# Substitutions in a minibinder against a ferredoxin subunit

The target was the non-heme iron oxygenase ferredoxin subunit from Calditrichota.

Target sequence: MGKWIEVAPEAEFTETVRVVEYDGEEIAVFRLEDGFYAINNICSHAEAPLAEGEVIDGCIVECPLHGAQFDIRTGQNLSFPAVVPVKSYPTKVENGIVYVEVED

Starting binder sequence: SRHEEHIRRLEELLKEIEKATTKEQALAIAYEALEIMAAEGLKVEAQRRSLDQIERREDISLEEVKELVTVALEALLEYVKEQLRASQ

The two are predicted to dock like this:
């Protein structure tokens, strides 16, 4: 069963992304125009933090190392040299708090 | 096994990319990596288009191409190793 961990109050997303850690995983939680989305923070190709990457077109993150692109909503790899997707995680907002679901 | 065969090929390609002296050699290795991706069940269409664009760029250096190919090979090698462990 999964468990919901707290990321931050919605109002405290003054920047577009927050990183949380659970059980050795870093998770980047992005605020997009249509909601919150979470993907593994570690780029699959180079162990670089995606939270530090540029957000393009409001839905693509570009890894700061080598420019590999990923779909923020799904984790799908979109360009070379990314060869595998990154993990995505469900999110929700309850009582003004953003949560991400991780496997327990 | 198929995964073990791909691992050996990827390890060989990592040695070959170090020795590449032209962009054509480095890109040929990248296109071989795409064939391995496809054989491992990964989607390759976007990556192929991305490589085609890299091939047409005049402003990218040999060393930049070699770095991109190296990181892709390393990531694919790790992925295939995980697939092998999962299959045993």
């Amino acid at each position: 069963m999964g468990k919901w961990i707290e990321v931050a109050p919605e109002a405290e997303f003054t920047e577009t992304v927050r990183v949380v850690e659970y059980d050795g995983e870093e998770i980047a939680v992005f605020r997009l125009e249509d909601g919150f989305y979470a993907i593994n923070n570690i780029c699959s190709h180079a162990e670089a933090p995606l939270a530090e990457g540029e957000v393009i077109d409001g839905c693509i993150v570009e890894c700061p190392l080598h420019g590999a692109q990923f779909d923020i909503r799904t984790g799908q790899n979109l360009s070379f040299p990314a060869v595998v997707p990154v993990k995505s995680y469900p999110t929700k907002v309850e009582n003004g708090i953003v949560y991400v679901e991780v496997e327990d | 096994s198929r995964h073990e065969e791909h691992i050996r090929r990827l390890e060989e390609l990592l040695k070959e990319i170090e020795k590449a002296t032209t962009k054509e050699q480095a890109l040929a290795i990248a296109y071989e990596a795409l064939e391995i991706m496809a054989a491992e069940g990964l989607k390759v269409e976007a990556q192929r288009r991305s490589l085609d664009q890299i091939e047409r760029r005049e402003d990218i250096s040999l060393e930049e191409v070699k770095e991109l190919v190296t990181v892709a090979l390393e990531a694919l090698l790790e992925y295939v190793k995980e697939q092998l462990r999962a299959s045993q």

All structures and changes in binding described here were predicted by computation, and none was measured.

## L76Y

Leu76, in helix 4 of the binder, only grazed the target's Val83. Relative to the starting design, L76Y made the protein a poorer predicted binder. The variant could not be placed on the target with confidence, so the cause was uncertain, although tyrosine may have been too bulky for the site. Leu76 was kept.

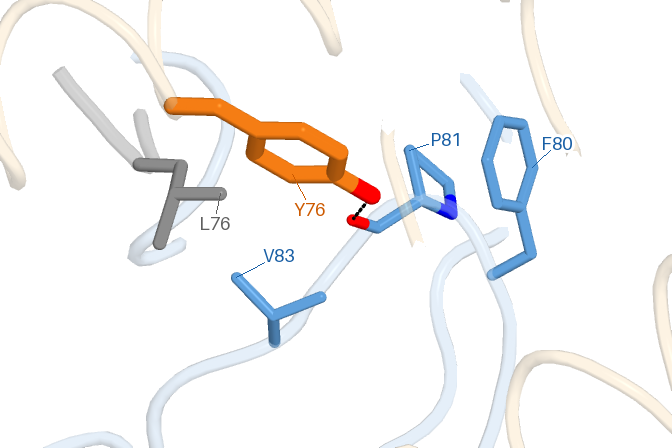
L76Y is shown near the target's Phe80, Pro81 and Val83, with the old side chain in gray, the new one in orange and target residues in blue. Here and below, any dashes link polar atoms that lie close in one sampled model; the text counts only contacts that most of the models share.

## S50T

Ser50, in helix 3, lay against the target's Ser79 and Phe80 and hydrogen-bonded to the Phe80 backbone. Predicted engagement of the target by the S50T variant persisted about unchanged. Threonine gave up the packing against Phe80 but kept the hydrogen bond, so its hydroxyl probably served much as serine's had. It was not adopted.

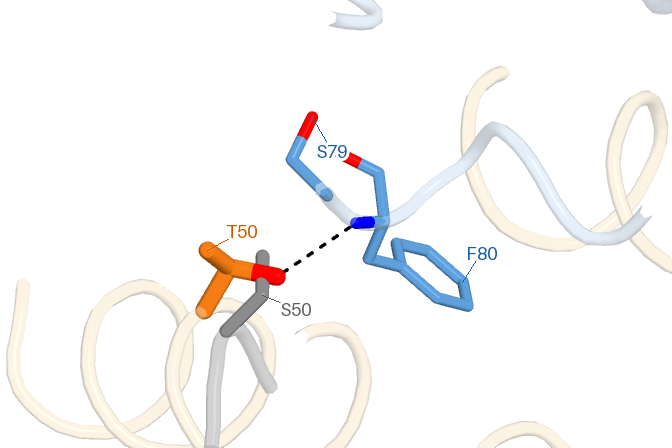
S50T is shown with the target's Ser79 and Phe80.

## L42I

Leu42, in a binder loop, made slight contact with the target's Val83 and Val84. The L42I variant was predicted to lose affinity. Isoleucine brushed both valines and Asn77, while the binder's Ala72 gained contact with Val83 and its Leu68 left His66. Branching nearer the backbone may have shifted the fit, though the contacts gave no clear explanation. Leucine stayed.

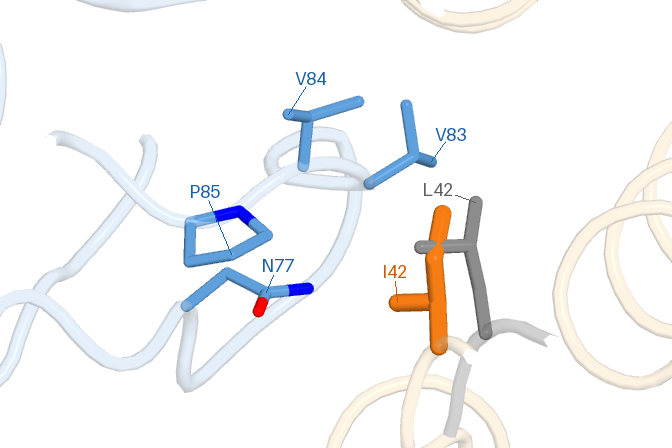
L42I is shown with the target's Asn77, Val83, Val84 and Pro85.

## E67T

Glu67, in helix 4, formed a hydrogen bond with the target's His66. For the E67T variant, the computed affinity held roughly steady. The shorter threonine lost the bond and scarcely reached the histidine, suggesting that the bond was worth little, as is common where water competes for polar groups. Glu67 was retained.

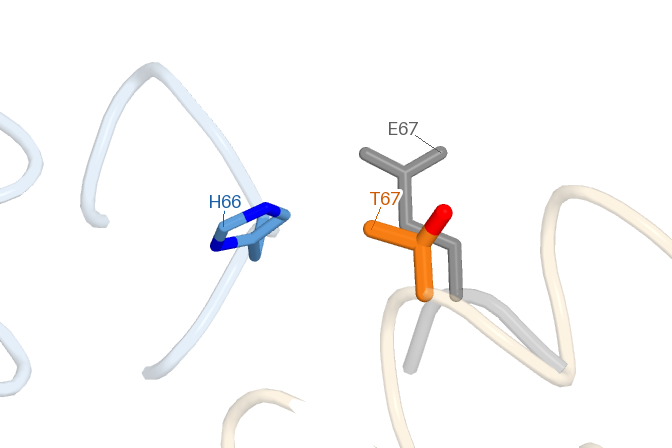
E67T is shown with the target's His66.

## V71N

Val71, in helix 4, rested against the target's His45. Introduced into the starting design, V71N loosened predicted binding. No reliable arrangement of the complex emerged. Asparagine favors helices poorly, and its amide may have lacked suitable partners here, but neither explanation could be checked. The substitution was dropped.

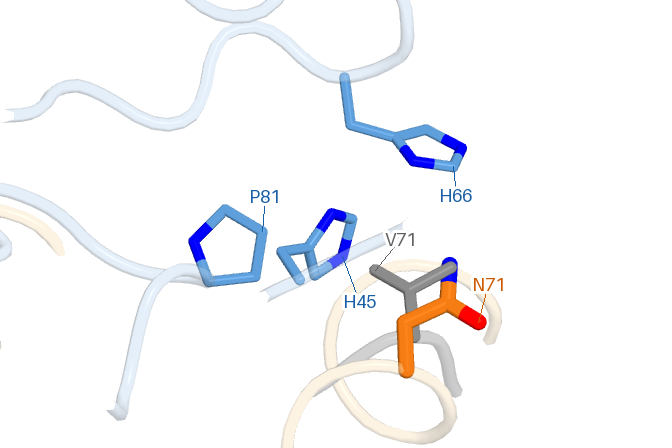
V71N is shown with the target's His45, His66 and Pro81.

## S50Q

The binder's Ser50, which touched the target's Ser79 and Phe80 and bonded to the Phe80 backbone, was replaced by glutamine. Relative to the starting design, S50Q made the protein a better predicted binder.

Glutamine preserved those interactions while the surroundings changed. The binder's Leu34 and Met37 met Phe80, its Ala30 left that ring, and its Leu68 lost packing against His66 and Pro81. The longer side chain may have seated Phe80 more favorably against helix 2. This variant became the best design so far.

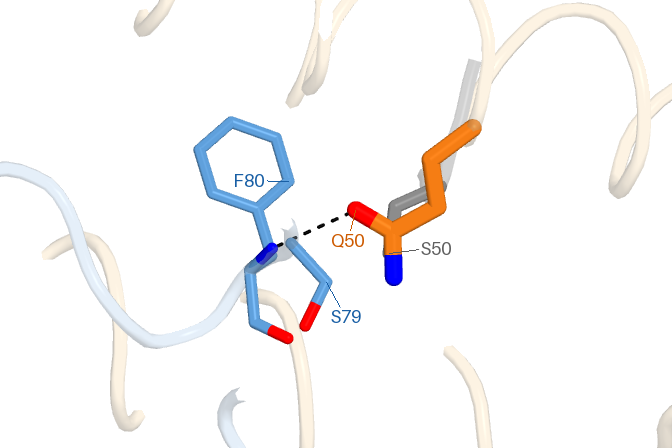
S50Q is shown with the target's Ser79 and Phe80.

## L42R

In the S50Q design, the binder's loop residue Leu42 packed against the target's Val84. Modelled engagement of the target waned with L42R. Arginine only skimmed Val83, Val84 and Pro85, a nonpolar stretch offering little to a charge. Together with the isoleucine result, this suggested that both the shape and the hydrophobicity of leucine mattered, and it was kept.

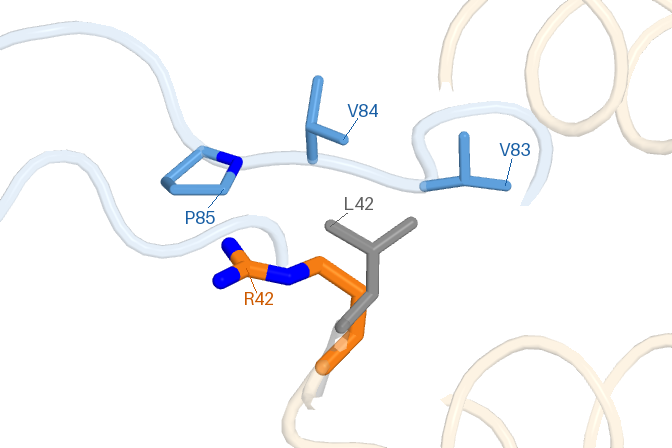
L42R is shown with the target's Val83, Val84 and Pro85.

## Y79W

Tyr79, in helix 4, leaned on the target's Val84. The Y79W variant was expected to keep about the affinity of the best design so far. Tryptophan covered the same valine without finding another partner, so the larger ring apparently had nothing to add. Tyr79 remained.

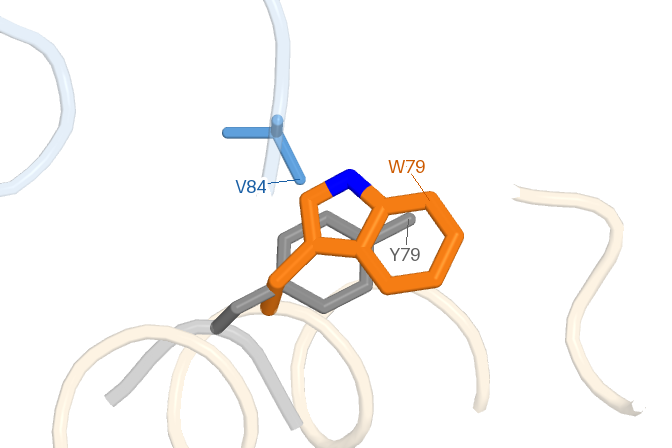
Y79W is shown with the target's Val84.

## A33I

Ala33, in helix 2, had no consistent contact with the target. For the A33I variant, the predicted affinity improved. Isoleucine reached the target's Phe80, while the binder's Met37 and Leu68 ceased to pack against that ring. The larger aliphatic group probably filled space that alanine had left open. A33I was carried forward with S50Q.

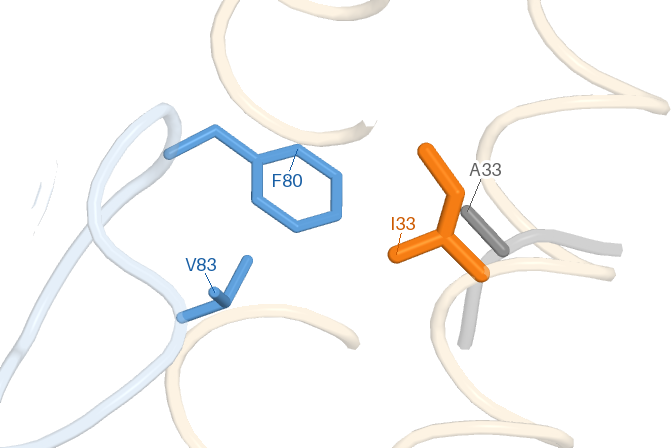
A33I is shown with the target's Phe80 and Val83.

## L68Y

Leu68, in helix 4, now made only glancing contact with the target's Phe80 and Pro81. Built into the best design so far, L68Y loosened computed binding. Tyrosine lightly touched His66 and Pro81 and packed firmly against neither. Its rigid ring may have fitted less readily, but such faint contacts did not settle the cause. Leu68 was kept.

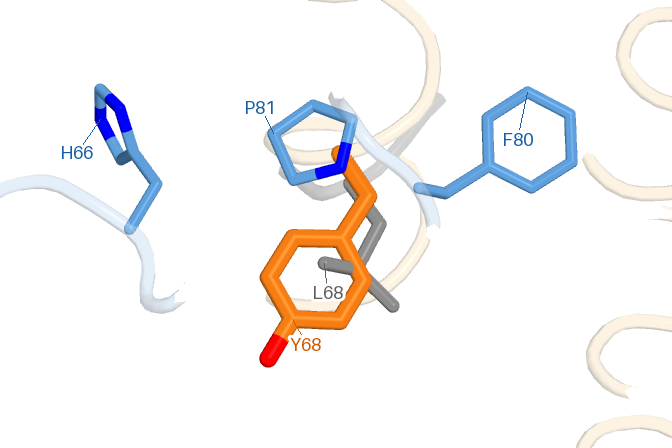
L68Y is shown with the target's His66, Phe80 and Pro81.

## Q50S

Gln50, in helix 3, contacted the target's Ser79 and Phe80 and bonded to the latter's backbone. Relative to the best design so far, Q50S gave a roughly equivalent predicted binder.

Serine made the same interactions. Around Phe80, the binder's Ala30 and Ile54 replaced Leu34 and Gln47. Gln47 also gained a hydrogen bond to the target's Asn77 backbone, and the binder's Leu76 left Val83. With Ile33 present, glutamine's earlier advantage seemed to have faded, perhaps because both residues improved the fit around the same ring. Gln50 was retained.

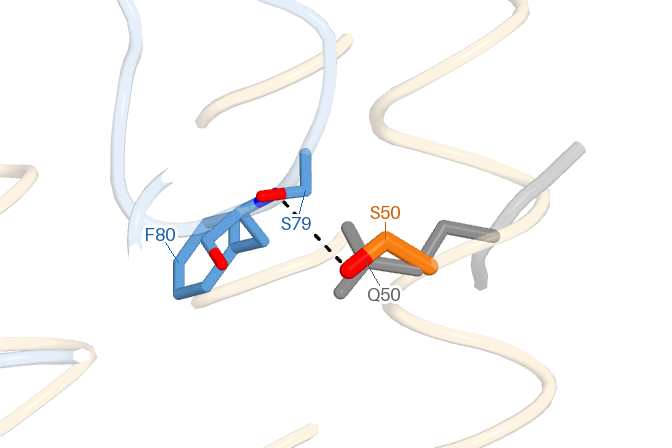
Q50S is shown with the target's Ser79 and Phe80.

## Q47K/A72L

Gln47, in helix 3, lay against the target's Ser79 and Phe80 and hydrogen-bonded to the Ala82 backbone. Ala72, in helix 4, touched Phe80 and Pro81. The Q47K/A72L variant was predicted to lose a great deal of affinity, and it yielded no dependable bound structure. Leucine may have crowded the target loop, but its effect could not be separated from that of the new lysine. Neither was adopted.

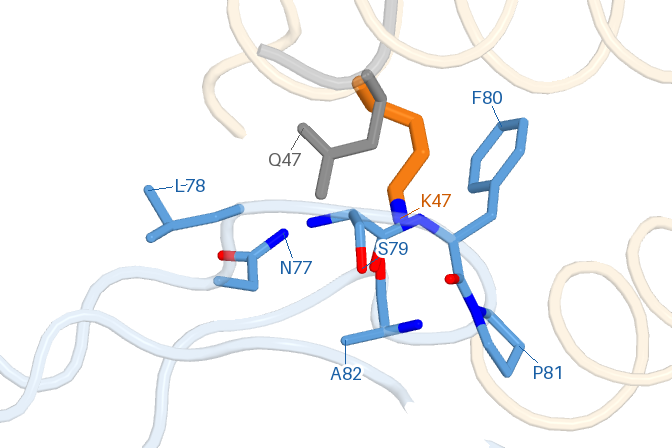
Q47K is shown with the variant laid onto the earlier design's pose, beside the target's Asn77, Leu78, Ser79, Phe80, Pro81 and Ala82.

## A72V/Y79M

This design changed two helix 4 residues: Ala72, which met the target's Phe80 and Pro81, and Tyr79, which covered Val84. For the A72V/Y79M variant, the modelled affinity declined. Val72 kept alanine's partners and the binder's Met37 and Leu68 gained contact with Phe80, but Met79 hardly reached Val84. Crowding at position 72, loss of the ring at 79, or both could have been responsible. The pair was set aside.

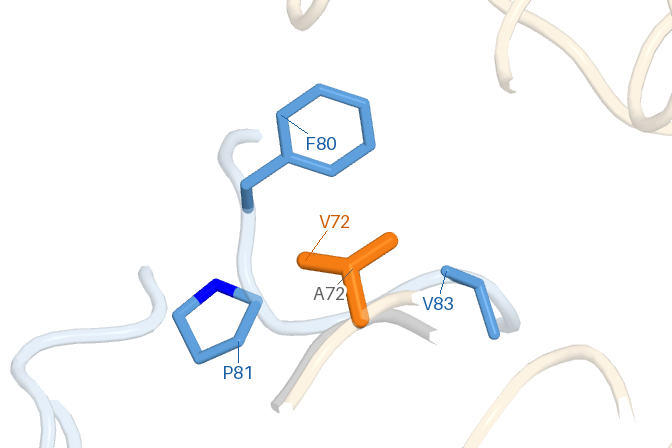
A72V is shown with the target's Phe80, Pro81 and Val83.

## L51M

Leu51, in helix 3, sat against the target's Phe80. Introduced into the best design so far, L51M largely preserved predicted binding. Methionine met the same ring, and the binder's Met37 joined it. Either nonpolar side chain appeared adequate here, and leucine stayed.

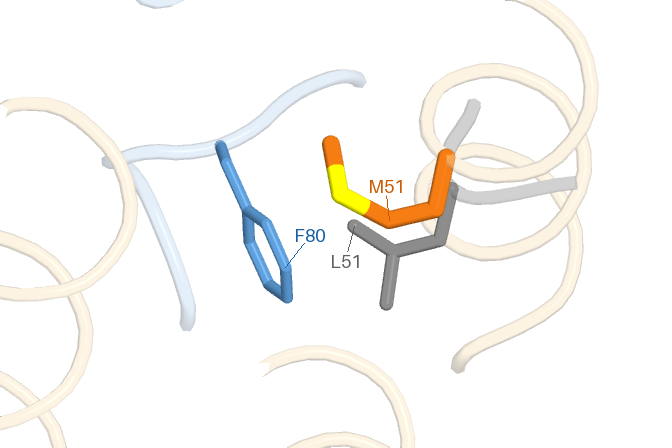
L51M is shown with the target's Phe80.

## Q47V/Q50S

In helix 3, Gln47 and Gln50 both touched the target's Ser79 and Phe80, and they bonded to the backbones of Ala82 and Phe80, respectively. Relative to the best design so far, Q47V/Q50S made the protein a better predicted binder.

Val47 kept the packing without the Ala82 bond, while Ser50 touched Ser79 and maintained the Phe80 bond. The binder's Ala30 and Ile54 gained contact with Phe80, as did its Glu67 with His66, whereas its Leu34 left Phe80 and its Leu76 left Val83. Because Q50S alone had been about neutral in the same background, the gain probably came from valine, at least alongside Ser50. A compact nonpolar group may have covered Phe80 without the cost of stripping water from an amide. Both substitutions were carried forward with A33I.

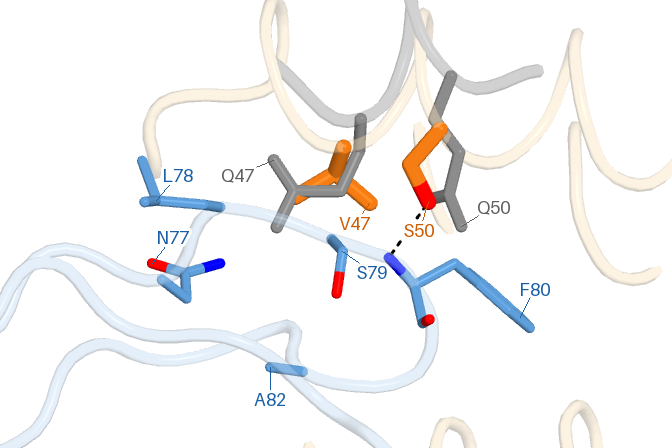
Q47V/Q50S is shown with the target's Asn77, Leu78, Ser79, Phe80 and Ala82.

## A30Q/V47G

Ala30, in helix 2, touched the target's Phe80, and Val47, in helix 3, touched Ser79 and Phe80. Predicted engagement by the A30Q/V47G variant waned sharply. Gln30 still met Phe80, but Gly47 merely brushed it and Leu78. The binder's Leu51 and Val69 lost their packing against Phe80, and its Val71 left His66. The pocket around the ring seemed to have loosened, whether through the missing valine, the bulkier glutamine or both. Neither substitution was kept.

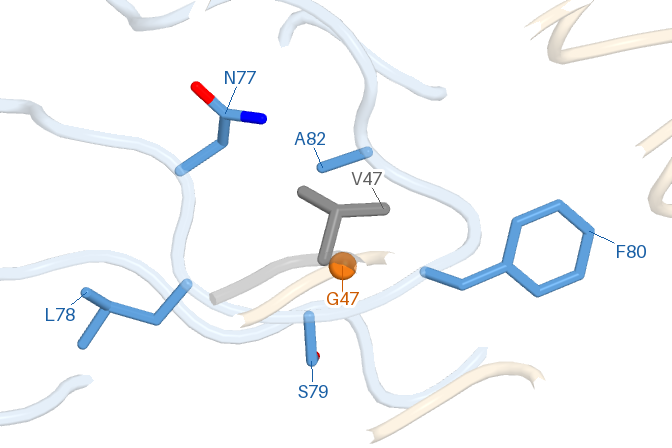
V47G is shown with the target's Asn77, Leu78, Ser79, Phe80 and Ala82.

## K43S/V71S

Lys43, in a binder loop, grazed the target's Gln76 and Asn77, while Val71, in helix 4, packed against His45, His66 and Pro81. The K43S/V71S variant was expected to keep roughly the affinity of the best design so far.

Ser43 brushed only Gln76. Ser71 lay against His45 and Pro81 and hydrogen-bonded to both histidines, with a further bond from its backbone to His45. The binder's Ala72 also reached Val83. The new bonds may have offset the loss of nonpolar surface, which asparagine apparently had not managed, although V71S was never examined alone. The pair was not adopted.

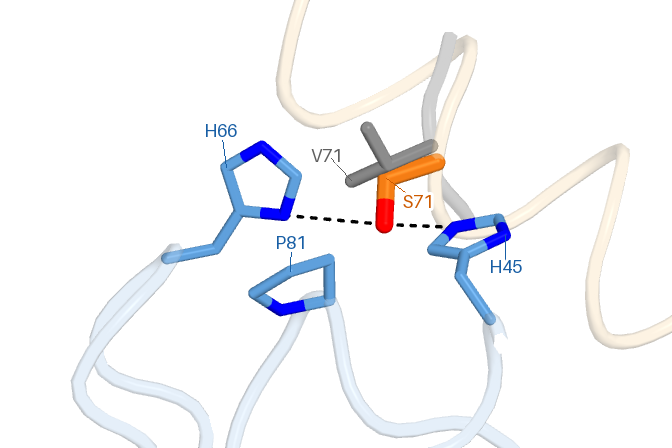
V71S is shown with the target's His45, His66 and Pro81.

## I33W

Ile33, in helix 2, rested on the target's Phe80. For the I33W variant, the computed affinity declined. Tryptophan spread across Phe80, Pro81 and Val83, and the binder's Leu76 gained contact with Val83, but its Leu68 lost Pro81. Given that isoleucine had also outdone alanine, the site probably suited an intermediate size, with tryptophan's wider reach disturbing the neighboring fit. Ile33 remained.

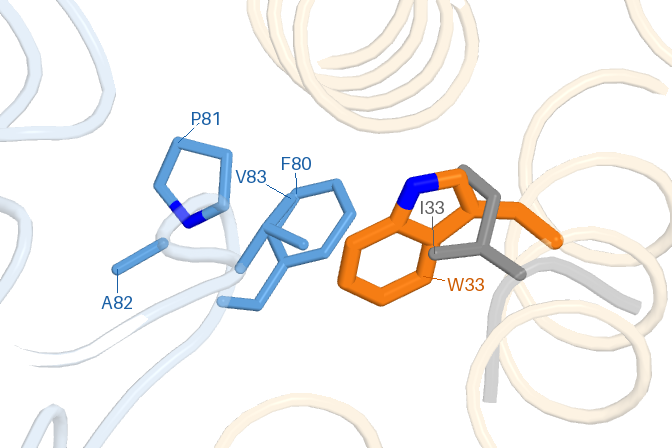
I33W is shown with the target's Phe80, Pro81, Ala82 and Val83.

## A72Y

Ala72, in helix 4, set its methyl group against the target's Phe80 and Pro81. Built into the best design so far, A72Y greatly loosened predicted binding. The complex could not be modelled with confidence. Lack of room was the likeliest reason, consistent with the losses in both paired designs that had enlarged this residue. Alanine was kept.

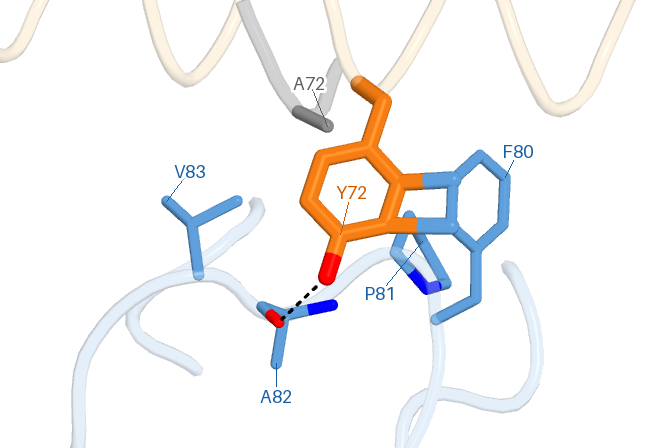
A72Y is shown with the target's Phe80, Pro81, Ala82 and Val83.

## The resulting design and the target's preferences

The best design overall was the one produced by Q47V/Q50S. Since position 50 had returned to serine, it differed from the start only by A33I/Q47V. Its predicted binding was far better than that of the starting design, and its interface was modelled with confidence.

Final binder sequence: SRHEEHIRRLEELLKEIEKATTKEQALAIAYEILEIMAAEGLKVEAVRRSLDQIERREDISLEEVKELVTVALEALLEYVKEQLRASQ

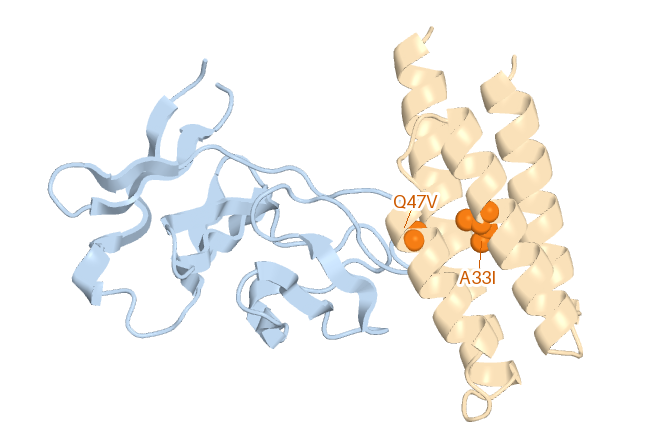
The whole final complex is shown with the target in pale blue, the binder in pale orange and the side chains that differ from the start as orange spheres.

The predictions favored a nonpolar pocket around the target's loop residue Phe80, lined by the binder's Ala30 and Ile33 from helix 2, Val47, Leu51 and Ile54 from helix 3, and Leu68, Val69 and Ala72 from helix 4. They preferred a medium aliphatic side chain at 33, a compact one at 47, leucine over tyrosine at 68 and alanine at 72, while 51 accepted leucine or methionine. At 50, every residue tried could hydrogen-bond to the Phe80 backbone, and serine sufficed.

Around this pocket, the favored design placed Ala46 on the target's Leu78, Met37 on Val83, Val71 and Ala75 on His45, and an aromatic residue at 79 on Val84. Leucine was preferred at binder positions 42 and 76, whereas the hydrogen bond from Glu67 to the target's His66 appeared dispensable.

The predictions argued against large aromatic residues at binder positions 33, 68, 72 and 76, isoleucine or arginine at 42, asparagine at 71, and glutamine at 30 combined with glycine at 47. On the whole, they favored a close fit around Phe80 over added bulk or additional hydrogen bonds.